The target is a GRAM domain-containing protein from a Candidatus Bathyarchaeota archaeon.

Target sequence: MSERKLPLGETLIFEDSAKFIGGSTFLEAPLKGALVLTNQRIFFEEHVGRRDRRILIRLEVPLSILDQVKISRGGFLSRPVVTLIYRSKENTLEQPSFIVKDYDSWKASFSRVSIGGLRIA

Starting binder, a 70-residue minibinder: QNLLDRVFEEMGLSDDEVDEWYDRFERARTREEIFDVFERLFEKHGKNNPGLDYEEYMARFMAEFDRSLQ

Modelled complex:
Amino acid sequence: MSERKLPLGETLIFEDSAKFIGGSTFLEAPLKGALVLTNQRIFFEEHVGRRDRRILIRLEVPLSILDQVKISRGGFLSRPVVTLIYRSKENTLEQPSFIVKDYDSWKASFSRVSIGGLRIA
Amino acid sequence: QNLLDRVFEEMGLSDDEVDEWYDRFERARTREEIFDVFERLFEKHGKNNPGLDYEEYMARFMAEFDRSLQ
């Protein structure tokens, strides 16, 4: 993973390769990139271009508005999925879902930030 | 780590290749189709790691598939 610059006071907790597979009013699937959790927000970066890869933040959710996270381990032939559940500033119910690689690390990471009412299912 | 992820790792597949093979497995609807996808995986990428025991992995893979239908 490329070194990431975060604003002063924001600390990276975990990041993983991710594929956005839908559930957003504002973003069409599929998109490939990374899902990034910090002490302040969770966001998805799309990695665009083959030769000169560009990184675009396509979705960003402050932890303060995140109501629930669903984390599925998957099964035989299926990959882990993280679903974020929140109400947007436009008052839409959003449930973006992401295929990720490391279920155990995501579960541990979200458990660390869940103090304050975030529900993990 | 599930069996399929271990096979992909031992074959040294890129993330894009892994995604493509997962798509193929997810589209298969019958036991025969699943078997065929696994066979094709080894045909295309098995030489990346000649030490992989195809017969052992196939037997374990199909046993896990059969168990998943419970």
């Amino acid at each position: 993973m490329s070194e990431r610059k975060l604003p002063l006071g924001e600390t990276l907790i975990f990041e993983d390769s991710a594929k956005f597979i839908g559930g957003s009013t504002f973003l069409e699937a599929p998109l490939k990139g990374a899902l990034v959790l910090t002490n302040q927000r969770i966001f998805f970066e799309e990695h665009v271009g083959r030769r000169d890869r560009r990184i675009l933040i396509r979705l960003e959710v402050p932890l303060s508005i995140l109501d629930q996270v669903k984390i599925s381990r998957g099964g035989f032939l299926s990959r882990p999925v993280v679903t974020l559940i929140y109400r947007s500033k436009e008052n839409t119910l959003e449930q973006p879902s992401f295929i990720v690689k490391d279920y155990d690390s995501w579960k541990a990471s979200f458990s660390r930030v869940s103090i304050g009412g975030l529900r993990i299912a | 780590q599930n069996l399929l992820d271990r096979v992909f790792e031992e074959m040294g597949l890129s993330d894009d290749e892994v995604d493509e093979w997962y798509d193929r497995f997810e589209r298969a609807r019958t036991r025969e189709e699943i078997f065929d996808v696994f066979e094709r995986l080894f045909e295309k990428h098995g030489k990346n790691n000649p030490g992989l025991d195809y017969e052992e992995y196939m037997a374990r893979f199909m046993a896990e598939f059969d168990r998943s239908l419970q």

All structures and binding effects here are computed, not measured, so any of them may be mistaken.

The first variant, F65Y, is favored by the calculation over the starting design. In the binder's fourth helix, F65 rests against F76, an aromatic residue in a target loop. Tyrosine keeps that contact, and elsewhere the binder's I34 now reaches the neighboring target residue, L77. The added hydroxyl has no evident partner, so the gain may come from a slightly different seating of the loop. This variant becomes the current lead.

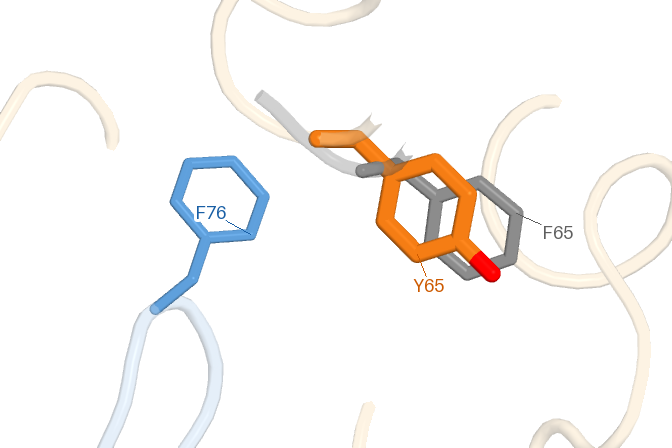
F65Y beside target F76, with the old side chain in gray, the new one in orange and the target in blue. The close-ups each come from a single predicted structure, whose polar contacts are dashed; the description keeps to bonds found in a majority of the models.

N2R ranks better than the current lead. Near the binder's N-terminus, N2 only grazes the target's F76, whereas arginine hydrogen-bonds to the backbone of target R73, G75 and S78. Its long side chain ends in a group of hydrogen-bond donors well suited to a loop's exposed carbonyls, which probably explains the gain. The binder's Y65 also comes into contact with L77. R2 is carried forward.

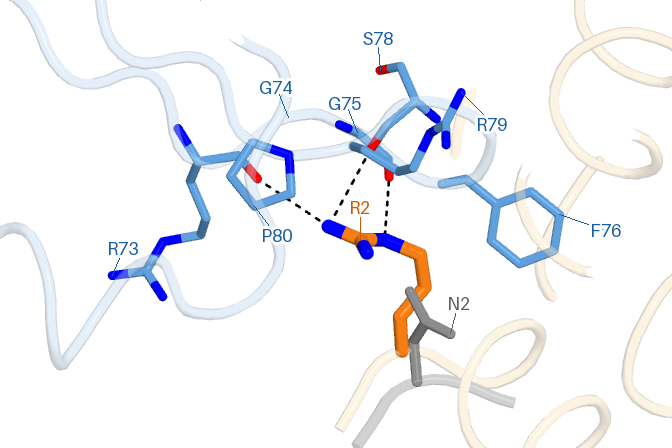
N2R with the target loop, including R73, G75, F76 and S78.

With Y22W, the ranking is essentially unchanged. Y22, in the binder's second helix, lies against target L77 and R79. Tryptophan keeps both and extends to S78, while the binder's E26 forms a salt bridge with R79. Either ring seems able to cover this surface, and the extra contacts bring no clear benefit. The current lead keeps Y22.

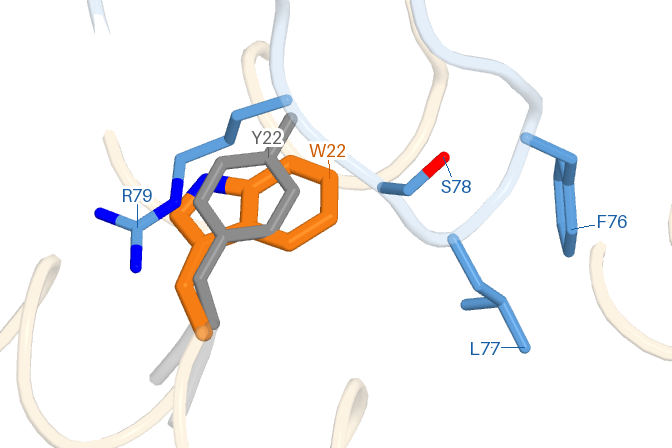
Y22W next to target F76, L77, S78 and R79.

I34W comes out far behind in the prediction. From the binder's third helix, I34 touches target L77, and tryptophan reaches F76 as well. Salt bridges appear from binder D16 to target R53 and from binder E26 to target R79, but Y22 loses its contact with L77. The bulky ring probably crowds the space around L77 and shifts the binder. I34 stays.

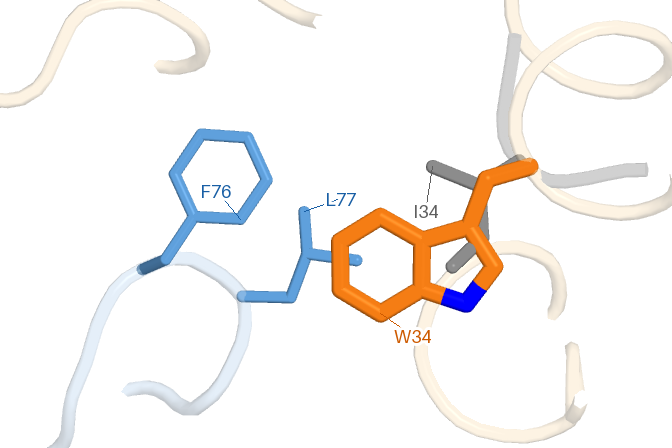
I34W alongside target F76 and L77.

The calculation disfavors S68F. Near the end of the binder's fourth helix, the small S68 sits against target F76, and phenylalanine touches both F76 and G75. The contacts alone do not explain the setback, although a large ring may be awkward so close to the loop's backbone. The substitution is dropped.

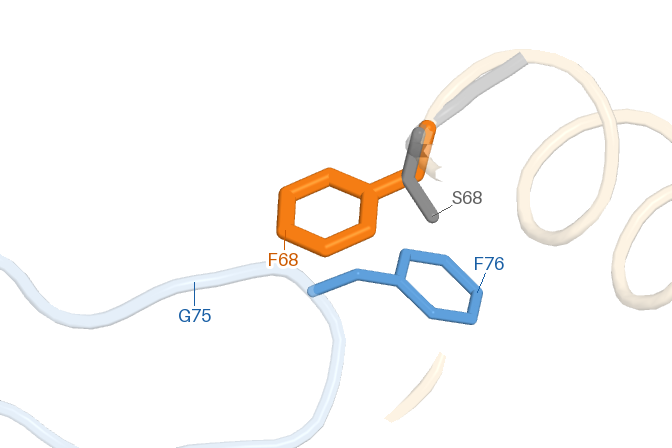
S68F near target G75 and F76.

F61I is predicted to bind more weakly. F61, in the binder's fourth helix, spans target F76 and L77, while isoleucine reaches only F76. The binder's S68 also loses F76, and new contacts from E26 to target S78 and R79 do not make up the difference. The shorter, branched side chain appears unable to cover both hydrophobic residues, and F61 is retained.

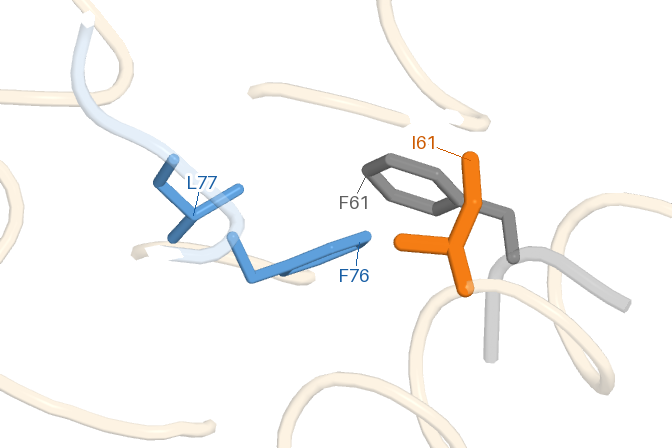
F61I with target F76 and L77.

The next variant combines L4F, D16E, D19H and E26R, and it ranks far worse. In the current lead, binder L4 lightly brushes target L77, and E26 brushes L77 and R79. D16 forms a salt bridge with target K32, and D19 pairs with K19, K32 and R79. The variant cannot be placed reliably on the target, so its contacts are unknown. Removing acids and adding an arginine opposite a basic patch is a plausible cause, but no single substitution can be blamed. None is kept.

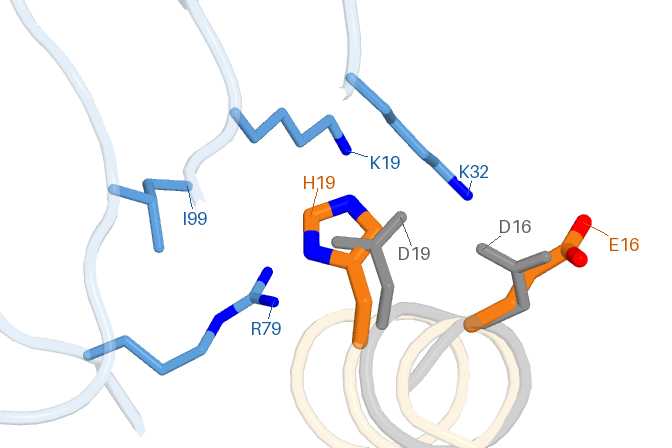
D19H and D16E, laid onto the earlier design's pose, near target K19, K32, R79 and I99.

F61L comes out behind the current lead in the prediction. Like isoleucine, leucine at this binder position holds target F76 but gives up L77, and E26 again gains S78 and R79. Here S68 keeps its contact, so the loss common to both variants is L77. This suggests that hydrophobicity alone is insufficient and that the reach of the aromatic ring matters. F61 remains.

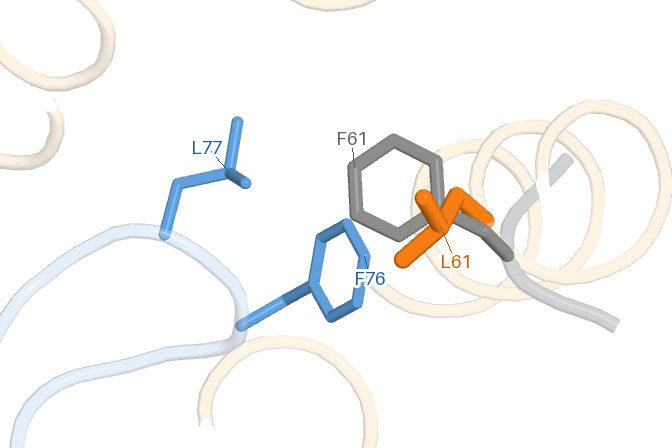
F61L beside target F76 and L77.

Together, D19W, D23E, F61Y and S68D are strongly disfavored by the calculation. In the current lead, binder D19 and D23 both form salt bridges with target K19 and R79, and D19 also pairs with K32. F61 and S68 help enclose target F76. No dependable binding arrangement emerges for the variant. Losing the charge at 19 or placing one beside F76 could each be costly, but the effects cannot be separated, and the whole set is discarded.

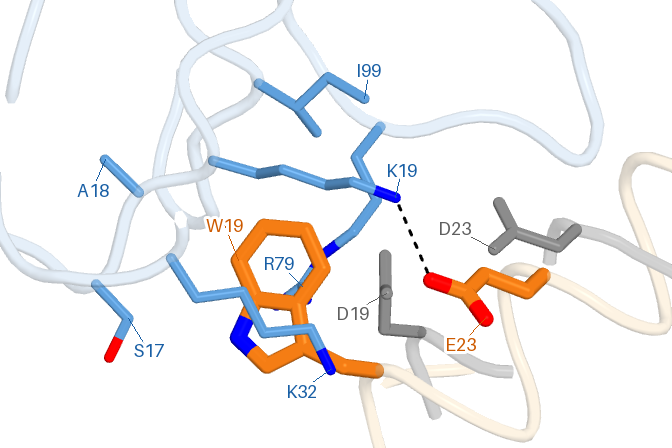
D19W and D23E with target residues including K19, K32 and R79.

I34S ranks about level with the current lead. Serine leaves the binder's third helix only faintly in touch with target L77, while E26 picks up S78 and R79. Alongside the tryptophan result, this suggests that position 34 tolerates a smaller side chain much more readily than a larger one, and that its own contact with L77 adds little. The current lead still has I34.

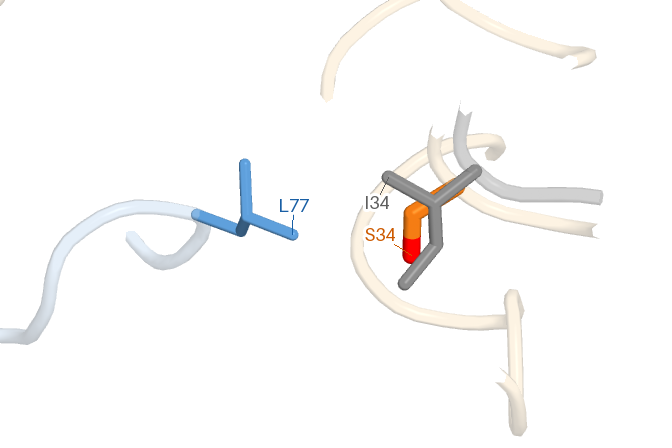
I34S next to target L77.

A variant carrying L4F, D15E, D23S and Y65K falls far behind in the prediction. Beforehand, binder D15 hydrogen-bonds to target S17 and pairs with K101, D23 pairs with K19 and R79, Y65 lies against F76 and L77, and L4 just reaches L77. The variant's placement is too uncertain to give new contacts. It removes an acid from the charged region and a ring from the hydrophobic one, so several causes are possible. These substitutions are set aside.

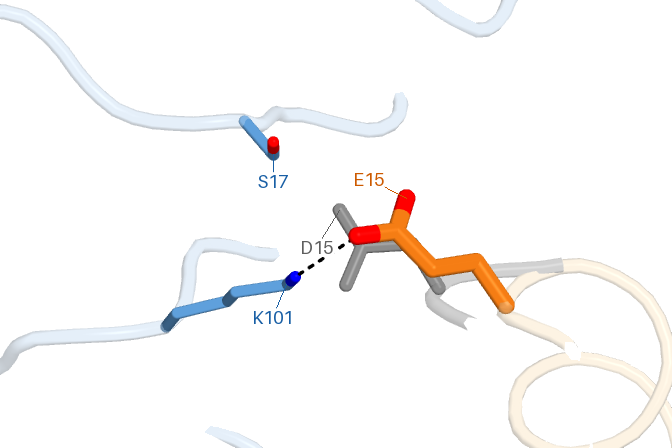
D15E with target S17 and K101.

L4H is predicted to bind much more weakly. In the binder's first helix, L4 has only marginal contact with target L77. Histidine presses against F76 and L77 and hydrogen-bonds to the F76 backbone. Binder R2 gains a hydrogen bond to that backbone too, and E26 meets target S78. These added contacts do not account for the result. Leucine may support the binder's own core, or a polar ring may be costly to bury here. L4 is kept.

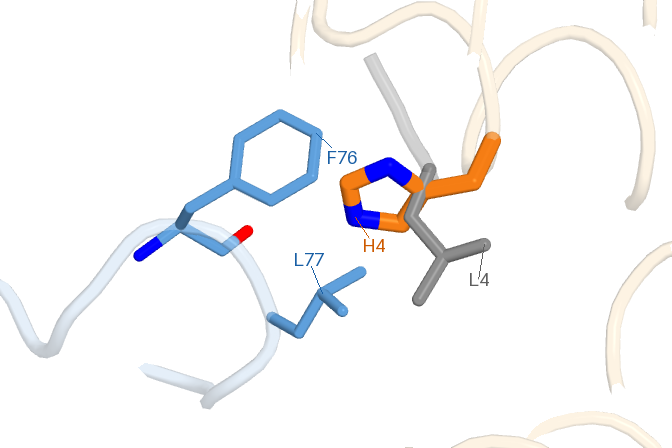
L4H beside target F76 and L77.

D15Y comes out ahead in the prediction. In the binder's second helix, D15 has a hydrogen bond to target S17 and a salt bridge with K101. Tyrosine gives up both interactions and instead lies against S17 and K32. A ring can cover the hydrocarbon stem of a lysine, which may be worth more than an exposed salt bridge competing with water. This variant becomes the current lead.

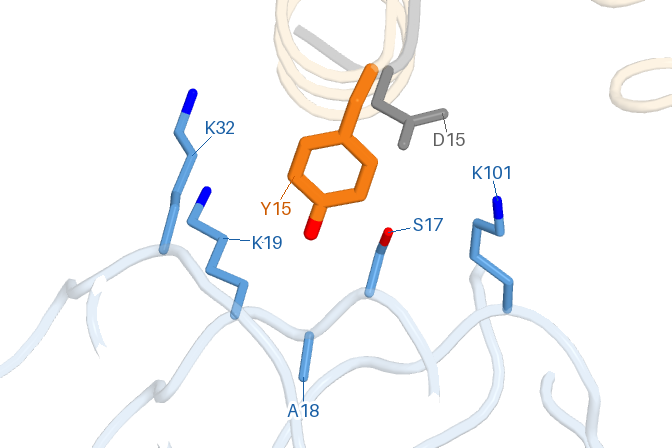
D15Y among target S17, A18, K19, K32 and K101.

G51S makes no appreciable difference to the ranking. The position lies in a binder loop, where neither glycine nor serine makes lasting contact with the target. The loop apparently accepts a small side chain, but nothing is gained, and G51 stays.

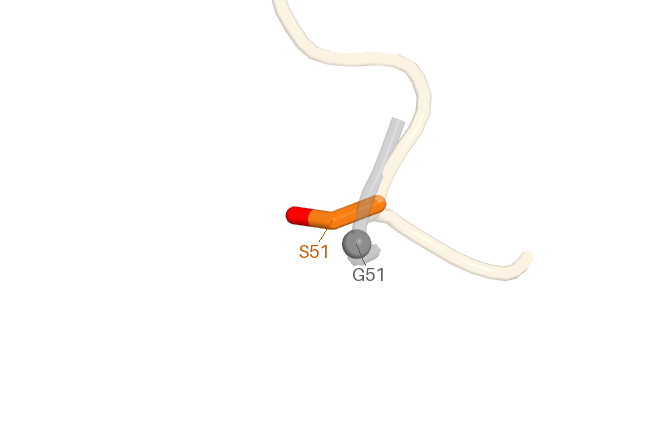
G51S, with no target residue close enough to be drawn.

Y54P ranks worse than the current lead. Neither side chain engages the target consistently from this position in the binder's fourth helix, yet binder R2 loses its hydrogen bond to the backbone of target R73. The effect is probably indirect: proline restricts the backbone and removes a large ring that may help hold the helices together. It is not adopted.

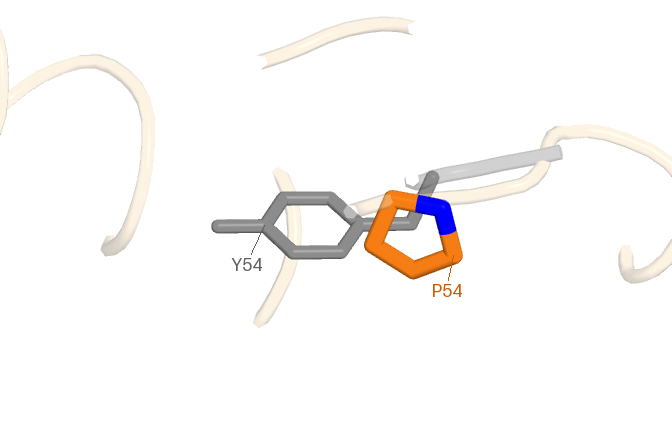
Y54P, with no target residue near enough to show.

The combination of Y15V, D16E, D19Y and D23W is heavily disfavored by the calculation. All of these lie in the binder's second helix, where Y15 covers target S17 and K32 and the aspartates form salt bridges with K19, K32 and R79. The model finds no convincing position for the variant on the target. Replacing acids with bulky rings plausibly spoils the charge match, although the individual effects are unknown. The current lead is unchanged.

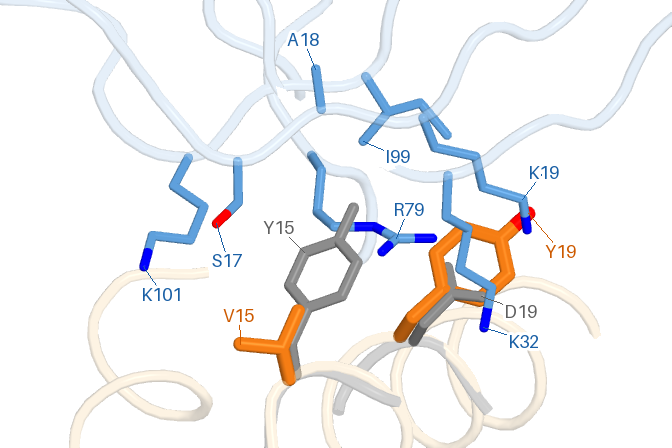
Y15V and D19Y, laid onto the earlier design's pose, with target residues including S17, K19, K32, R79 and K101.

With S14T, M62K, E64G and R67A, the binder is predicted to bind more tightly. Position 14, in a loop, and positions 62 and 67, in the fourth helix, have no persistent target contact before or after. E64 lies against target F76, which glycine scarcely reaches, and the binder's R2 and L3 now close against that ring. Removing the glutamate may make room for this arrangement, but no variant isolates it, so the credit belongs to the group. The whole set enters the current lead.

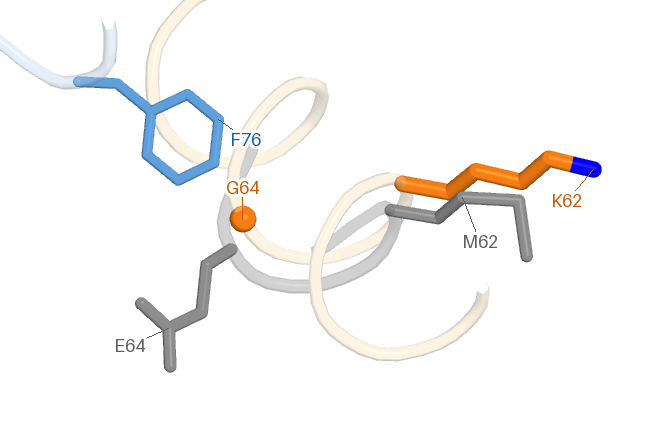
E64G and M62K with target F76.

F25P ranks far worse. F25, in the binder's second helix, rests against target L77, and with proline there the complex can no longer be modelled with confidence. Proline both removes the ring and lacks the backbone hydrogen that a helix needs, so lost contact and a distorted helix are both possible explanations. F25 is retained.

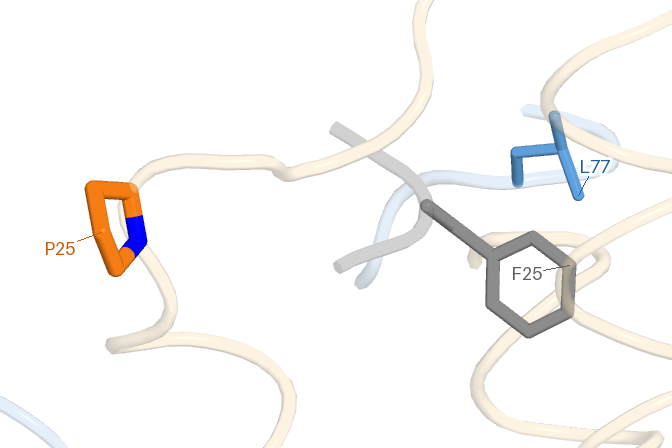
F25P, laid onto the earlier design's pose, beside target L77.

The best design overall carries N2R, S14T, D15Y, M62K, E64G, F65Y and R67A. It ranks far better than the starting design, and its interface is predicted with confidence.

Final binder sequence: QRLLDRVFEEMGLTYDEVDEWYDRFERARTREEIFDVFERLFEKHGKNNPGLDYEEYMARFKAGYDASLQ

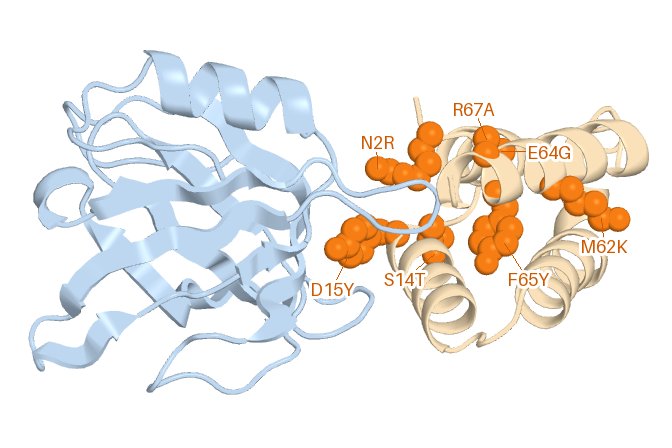
The final complex, with the target in pale blue, the binder in pale orange and the side chains that differ from the start as orange spheres.

For this target, the predictions favor a binder that closely encloses the loop residues F76 and L77. Binder F61 and Y65 span both, L3 and S68 flank F76, and Y22, F25 and I34 meet L77. Phenylalanine does better than leucine or isoleucine at 61, tyrosine is preferred to phenylalanine at 65, and either tyrosine or tryptophan serves at 22. Arginine at 2 adds hydrogen bonds to the loop's backbone at R73, G75 and S78.

Beside that loop, the favored design answers the target's K19, K32 and R79 with aspartates at binder positions 16, 19 and 23. Every variant that alters these acids fares badly, though always with other substitutions present, so their individual importance is uncertain. At position 15, the calculation prefers tyrosine to aspartate, with the ring lying against target S17, K32 and K101 in the final design.

The predictions argue against large rings at binder positions 34 and 68, histidine at 4, and proline at the helical positions 25 and 54. They also caution against judging a design by added contacts: the salt bridge from binder E26 to target R79 appears repeatedly without an accompanying improvement, and several variants that touch more of the loop rank worse.